The target was the sulfurtransferase DsrE, a small sulfur-relay protein. The site lay mainly near its C-terminus, where a helix and a strand ran beside a patch of nonpolar side chains, and the binder was a nanobody. All structures and outcomes here were computed predictions, with no laboratory measurement of affinity behind them.

Target sequence: MKFAIALFCAAHAPSSRRALLFAQAALAGGHEIVRLFFYQDGVYSASNAIVAPQDEQDIARQWREFVSAHQLDSVVCIAAALRRGVLNQDEATRYQRSAVSLEAPWELSGLGQLHDAAQAADRLICFGGP

Starting nanobody: QVQLQESGGGLVQAGGSLRLSCTYSGQISGIKVMGWFRQAPGKERETVATILTFIDVTQYADAVKGRFTISRDNAKDTVYLEMNSLKPEDTAVYYCASSDSGDLGGDYTNWGQGTQVTVSS

Backbone model:
Amino acid sequence: MKFAIALFCAAHAPSSRRALLFAQAALAGGHEIVRLFFYQDGVYSASNAIVAPQDEQDIARQWREFVSAHQLDSVVCIAAALRRGVLNQDEATRYQRSAVSLEAPWELSGLGQLHDAAQAADRLICFGGP
Amino acid sequence: QVQLQESGGGLVQAGGSLRLSCTYSGQISGIKVMGWFRQAPGKERETVATILTFIDVTQYADAVKGRFTISRDNAKDTVYLEMNSLKPEDTAVYYCASSDSGDLGGDYTNWGQGTQVTVSS
């Protein structure tokens, strides 16, 4: 089965961990993840600037490791990221900002990537939506 | 409890167009997915088109791609199915459905009573 996964919540939210566990189980079950898409507060799950408290799991790091290990197509919504101050090097340079909090493997792109993923997938599953 | 009411069905010539409407009411703040489904006599109910209600991401059955469009109007609590280039094979009872799950392609828990669409050759 082909899944697309959309994440709307920050790394510390329970739904982010549930999404990661689902994605791991899907691959372990022999399914395909056609795209991960991080939107709204979900862009924070991809930020390298988030510091997890000592008594909590570092879910943002786990997402990065998971995406890298499986070479997943992973997209962070550029409009949502810019609005929240989550910038890669190119966008920080473009808007003359000193802070860079988004790096490989994460790609900034538009909402069209979520629309394309929904067309390519059998199911689109959203975590932490409204 | 969510209540769904379909309207806009009817008889139309092949090649024609119809717009179906589905008005939803009740405990609607939890609805994350809406869709249109259809059932022809002697066949299983099948998915036609689905939409996420908070970002307008859609899926379509292959048989209707390019001919049908699902859309919504949050101000009117209504979801639409624009059906163009209708074929006799599109003849069915069309149902509106909703789910509180953000699973576009999953199961639906609330269903309307259906509206008949008949396409004559």

Residues were numbered sequentially along each chain, without an antibody scheme. In the nanobody's CDR2 loop, L52, F54, I55 and V57 together covered target residues F8, Y39, L114, H115, C126 and P130, while T58 and Q59 made hydrogen bonds near the end of the helix. In CDR3, G102 and L104 paired backbone to backbone with target C126 and L124, and D103 formed a salt bridge with target R123. Each candidate was made from the best design so far, called the parent, and compared with it.

## Candidate 1: positions 54 and 58

Mutating F to Y at position 54 and T to N at position 58 left predicted binding about unchanged, and the parent was retained. Tyrosine still lay against target F8 and P130 but lost C126, and binder V57 lost its contact with target H115. Position 58 kept its hydrogen bond to target Q119, plausibly because a bond made through the backbone needs no particular side chain.

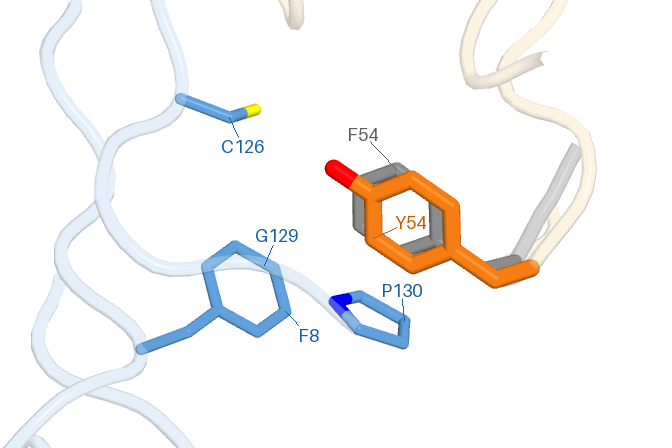
F to Y at position 54, with the old side chain gray, the new one orange, and target F8, C126, G129 and P130 blue. Only one of the repeated predictions is pictured each time, with dashes for its possible hydrogen bonds; the discussion ignores those that don't recur across predictions.

## Candidate 2: positions 58, 102 and 106

With T to I at position 58, G to T at position 102 and G to M at position 106, the nanobody ranked far worse. In the parent, T58 and G102 made backbone hydrogen bonds to the target, and G106 grazed target R123. The candidate could not be placed reliably. Replacing the glycines may have crowded CDR3 or restricted its shape, although no mutation was isolated.

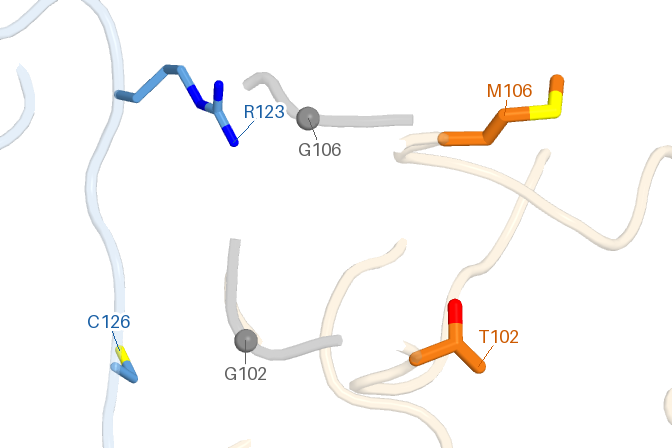
G to T at position 102 and G to M at position 106, overlaid on the parent's pose near target R123 and C126.

## Candidate 3: positions 55, 102 and 104

Combining I to H at position 55, G to D at position 102 and L to T at position 104 gave a much poorer predicted binder. Binder I55 had rested against target Y39, and L104 against target L124. No dependable complex emerged. More polar side chains probably suited these surfaces less well, and aspartate may have disturbed the backbone pairing with target C126.

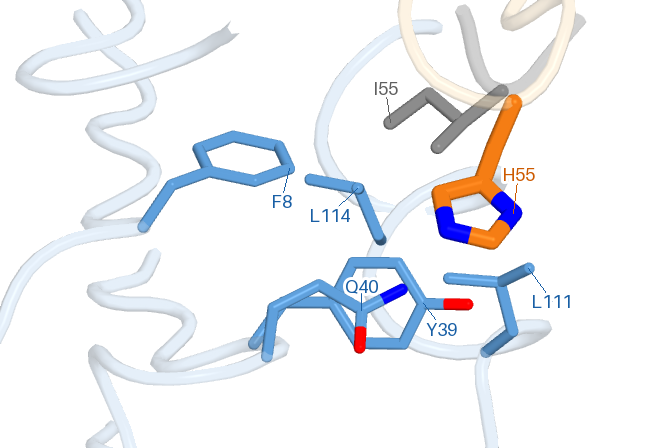
I to H at position 55, superimposed on the parent's pose among target F8, Y39, Q40, L111 and L114.

## Candidate 4: position 54

A single mutation, F to K at position 54, was predicted to impair binding severely. Phenylalanine had nestled against target F8, C126 and P130, whereas the lysine variant had no convincing placement. Since tyrosine had been tolerated, this patch seemed to prefer a broad aromatic face to a flexible chain whose charge is costly to bury.

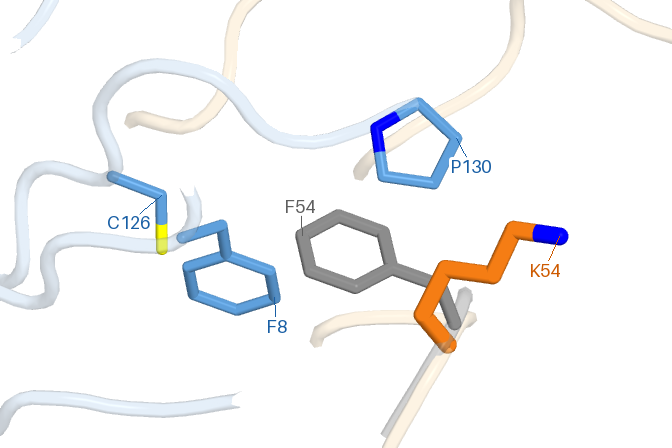
F to K at position 54 beside target F8, C126 and P130.

## Candidate 5: positions 56 and 105

The candidate carrying D to G at position 56 and G to M at position 105 ranked far worse. Binder D56 had only brushed target H115, and G105 had lightly touched target D122 and R123. The new binding geometry was uncertain, and such marginal contacts did not reveal which mutation mattered.

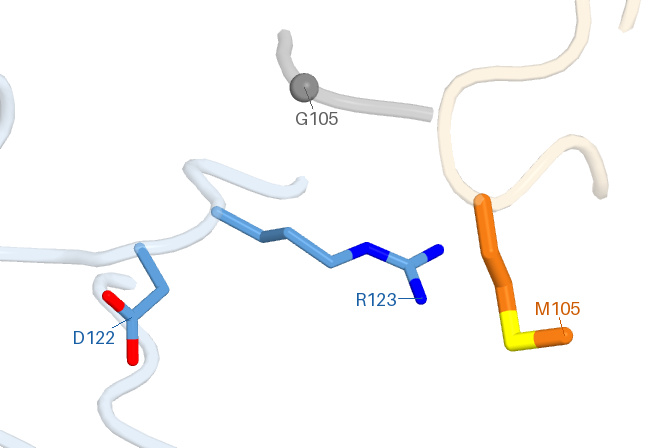
G to M at position 105, laid onto the parent's pose next to target D122 and R123.

## Candidate 6: positions 57, 102 and 103

Together, V to Y at position 57, G to Y at position 102 and D to W at position 103 were predicted to diminish binding greatly. The original residues had contacted target L114 and H115, paired with target C126, and bridged to target R123, respectively. No trustworthy arrangement replaced this one. Tryptophan could not supply the salt bridge, and the large rings may have overfilled the available space.

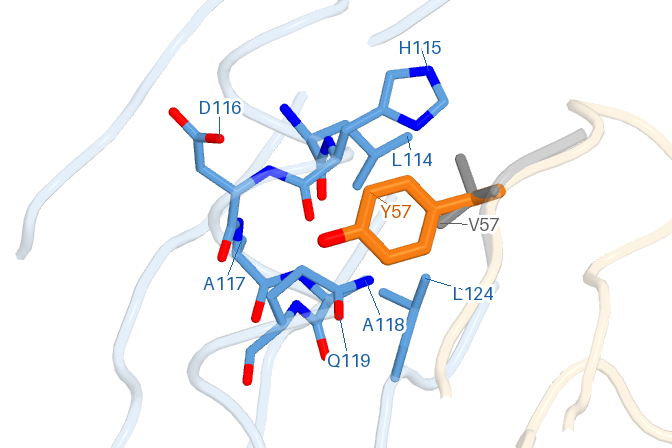
V to Y at position 57, overlaid on the parent's pose by target L114, H115, A118 and L124.

## Candidate 7: position 105

On its own, G to M at position 105 made a poorer predicted binder. Glycine had skimmed target D122 and R123, and with methionine the nanobody's position became uncertain. The loop may have needed glycine's small size or backbone freedom. This mutation could account for part of the larger decline in candidate 5.

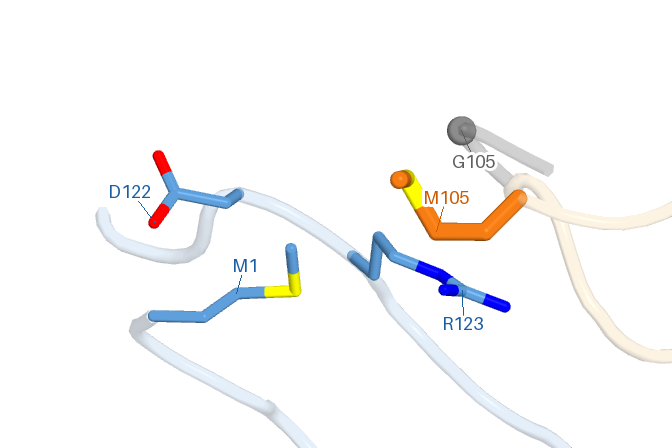
G to M at position 105, superimposed on the parent's pose near target M1, D122 and R123.

## Candidate 8: positions 55, 108 and 109

With I to L at position 55, Y to F at position 108 and T to D at position 109, the nanobody ranked better and became the parent. Isoleucine had contacted target Y39, while leucine also reached F8 and L111. Binder D103 gained contact with target I125, although F54 lost target C126 and V57 lost target H115.

Fuller nonpolar packing was a plausible source of the gain. Positions 108 and 109 made no consistent target contact before or after, but they could have contributed indirectly by shaping CDR3.

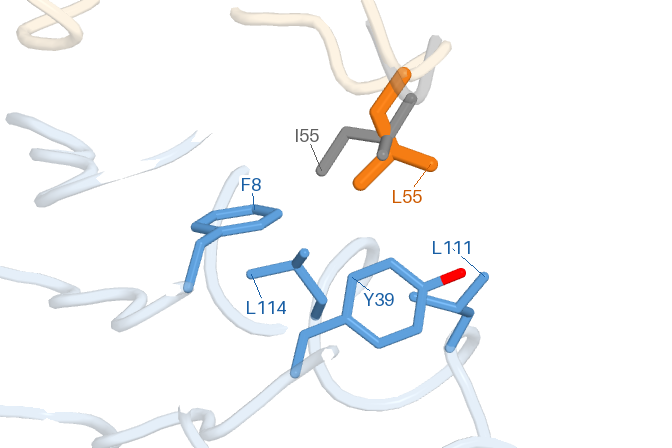
I to L at position 55 among target F8, Y39, L111 and L114.

## Candidate 9: positions 52, 57 and 103

Mutating L to I at position 52, V to L at position 57 and D to N at position 103 produced a far poorer predicted binder. Binder L52 had leaned on target C126, V57 on target L114, and D103 on target I125 while bridging to R123. The new contacts could not be assigned with confidence. Each exchange looked conservative, but asparagine removed the charge needed for the salt bridge, and altered branching at the other positions may have spoiled the fit.

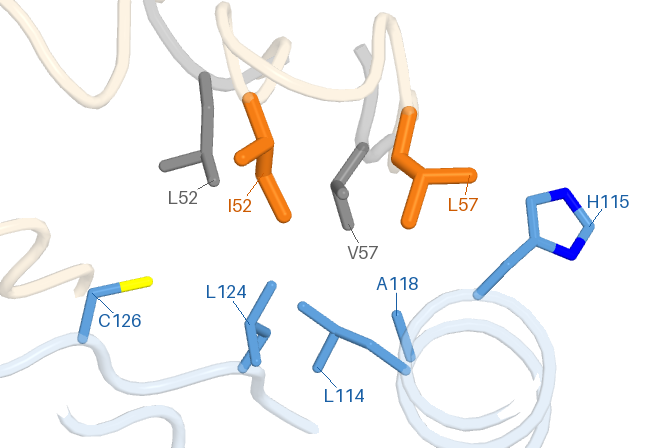
L to I at position 52 and V to L at position 57, with target L114, H115, A118, L124 and C126.

## Candidate 10: position 56

The mutation of D to H at position 56 was predicted to improve binding and was carried forward. In the parent, D56 made a backbone hydrogen bond to target H115, which histidine merely grazed. The contacts therefore did not explain the gain.

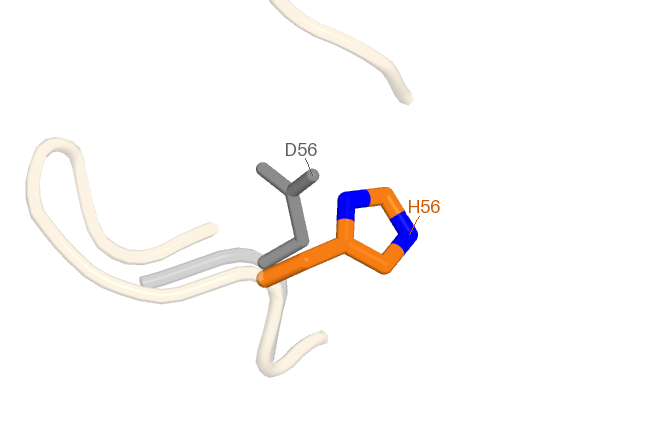
D to H at position 56, with no target residue close enough to be drawn.

## Candidate 11: position 56

Changing H to I at position 56 made the nanobody rank far worse, so histidine stayed. Both residues scarcely met target H115, but binder Q59 lost its packing against target L124. Isoleucine branches close to the backbone and limits its conformations, so it may have distorted CDR2.

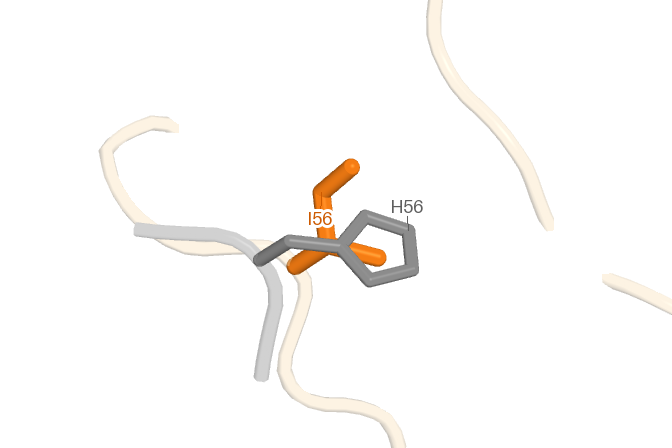
H to I at position 56, with no target residue near enough to appear.

## Candidate 12: positions 55 and 56

Pairing L to I at position 55 with H to G at position 56 was predicted to boost binding, and both mutations passed into the parent. The restored isoleucine kept target F8 and Y39 but gave up L111, while glycine, like histidine, hardly touched target H115. Nearby, binder L52 gained target F8, and F54 gained target Y39 and Q40.

Glycine may have let the loop settle more closely onto this patch, although its effect was not isolated. It had also appeared in candidate 5, but in a different parent and alongside the unfavorable methionine at position 105.

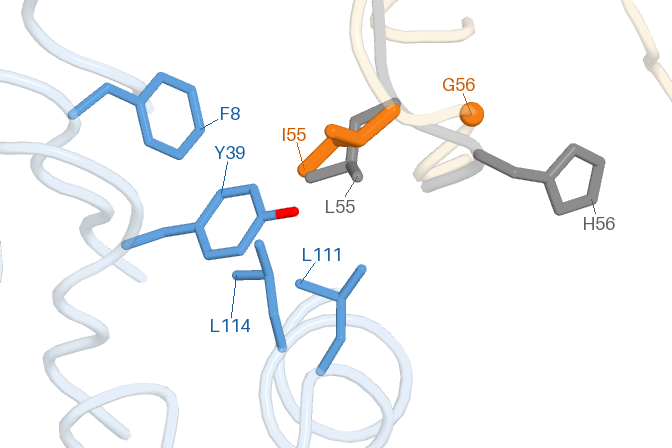
L to I at position 55 and H to G at position 56, with target F8, Y39, L111 and L114.

## Candidate 13: positions 55 and 56

The combination of I to R at position 55 and G to D at position 56 ranked much worse. Binder I55 had sat against target F8 and Y39, with G56 at the fringe of target H115. No reliable binding mode remained. Arginine probably fitted the nonpolar patch badly, and aspartate may have undone any benefit of glycine.

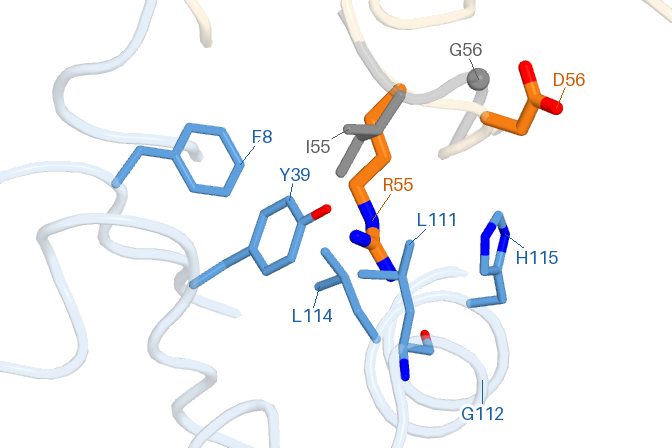
I to R at position 55 and G to D at position 56, laid onto the parent's pose near target F8, Y39, L111 and H115.

## Candidate 14: positions 52, 54 and 105

Introducing L to M at position 52, F to S at position 54 and G to I at position 105 was predicted to diminish binding sharply. Binder L52 had covered target F8 and C126, and F54 had spanned target F8, Y39, Q40 and P130. The resulting complex was too uncertain to interpret. Losing the ring and replacing G105 each echoed an earlier unfavorable single mutation, while the role of M52 remained unknown.

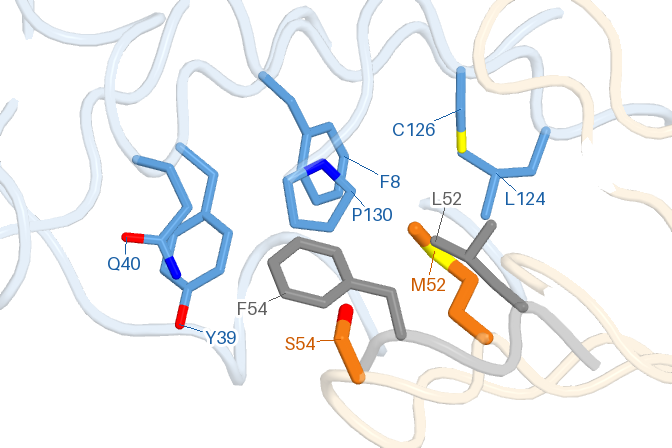
L to M at position 52 and F to S at position 54, with target F8, Y39, Q40, L124, C126 and P130.

## Candidate 15: position 105

With G to R at position 105, the nanobody was a far poorer predicted binder. Glycine had lain just within reach of target R123 and L124, and the arginine variant found no well-defined placement. Repulsion from target R123 was possible, but neutral methionine had also fared poorly, suggesting a constraint on size or backbone shape.

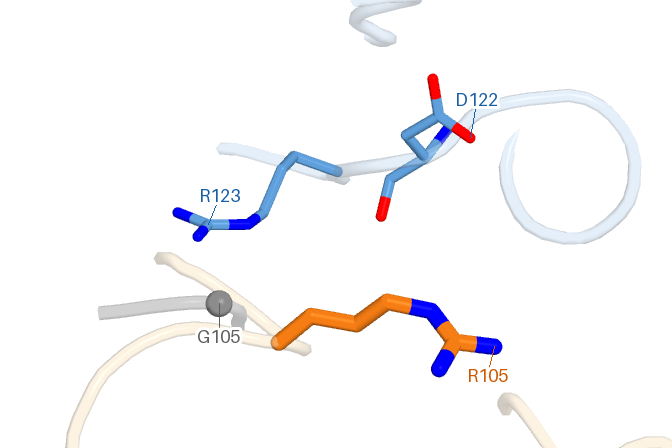
G to R at position 105 beside target D122 and R123.

## The resulting design

Candidate 12 was the best overall, ranking far better than the starting nanobody with a confidently predicted interface. Its net mutations were D to G at position 56, Y to F at position 108 and T to D at position 109.

Final nanobody: QVQLQESGGGLVQAGGSLRLSCTYSGQISGIKVMGWFRQAPGKERETVATILTFIGVTQYADAVKGRFTISRDNAKDTVYLEMNSLKPEDTAVYYCASSDSGDLGGDFDNWGQGTQVTVSS

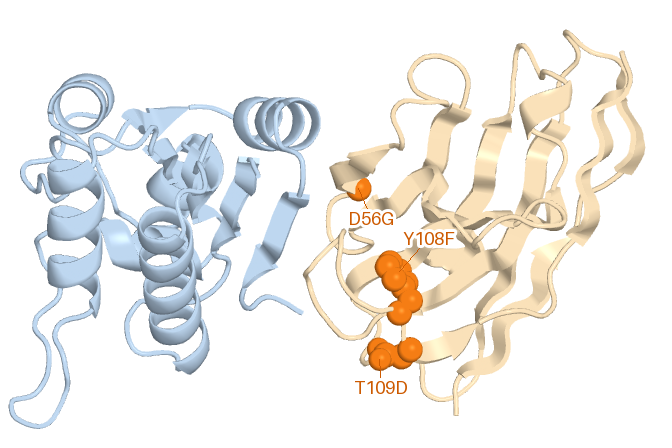
The final complex, with the target pale blue, the binder pale orange and side chains that differ from the start as orange spheres.

The predictions favored a nonpolar CDR2 face: an aromatic ring at position 54 against target F8 and P130, isoleucine or leucine at 55 against target F8 and Y39, and L52 and V57 on either side. Position 56 seemed to act indirectly, with glycine or histidine in the better designs. Binder T58 and Q59 supplied hydrogen bonds around the end of the target helix.

In CDR3, the favored designs kept G102 and L104 paired with the target strand, an acidic D103 opposite target R123, and glycine at 105. The clearest mutations to avoid were lysine at 54, isoleucine at 56, and methionine or arginine at 105. Polar residues at 55 and replacements at 52, 57 and 102 to 104 also ranked poorly, but only combinations were tried, so those preferences were less certain.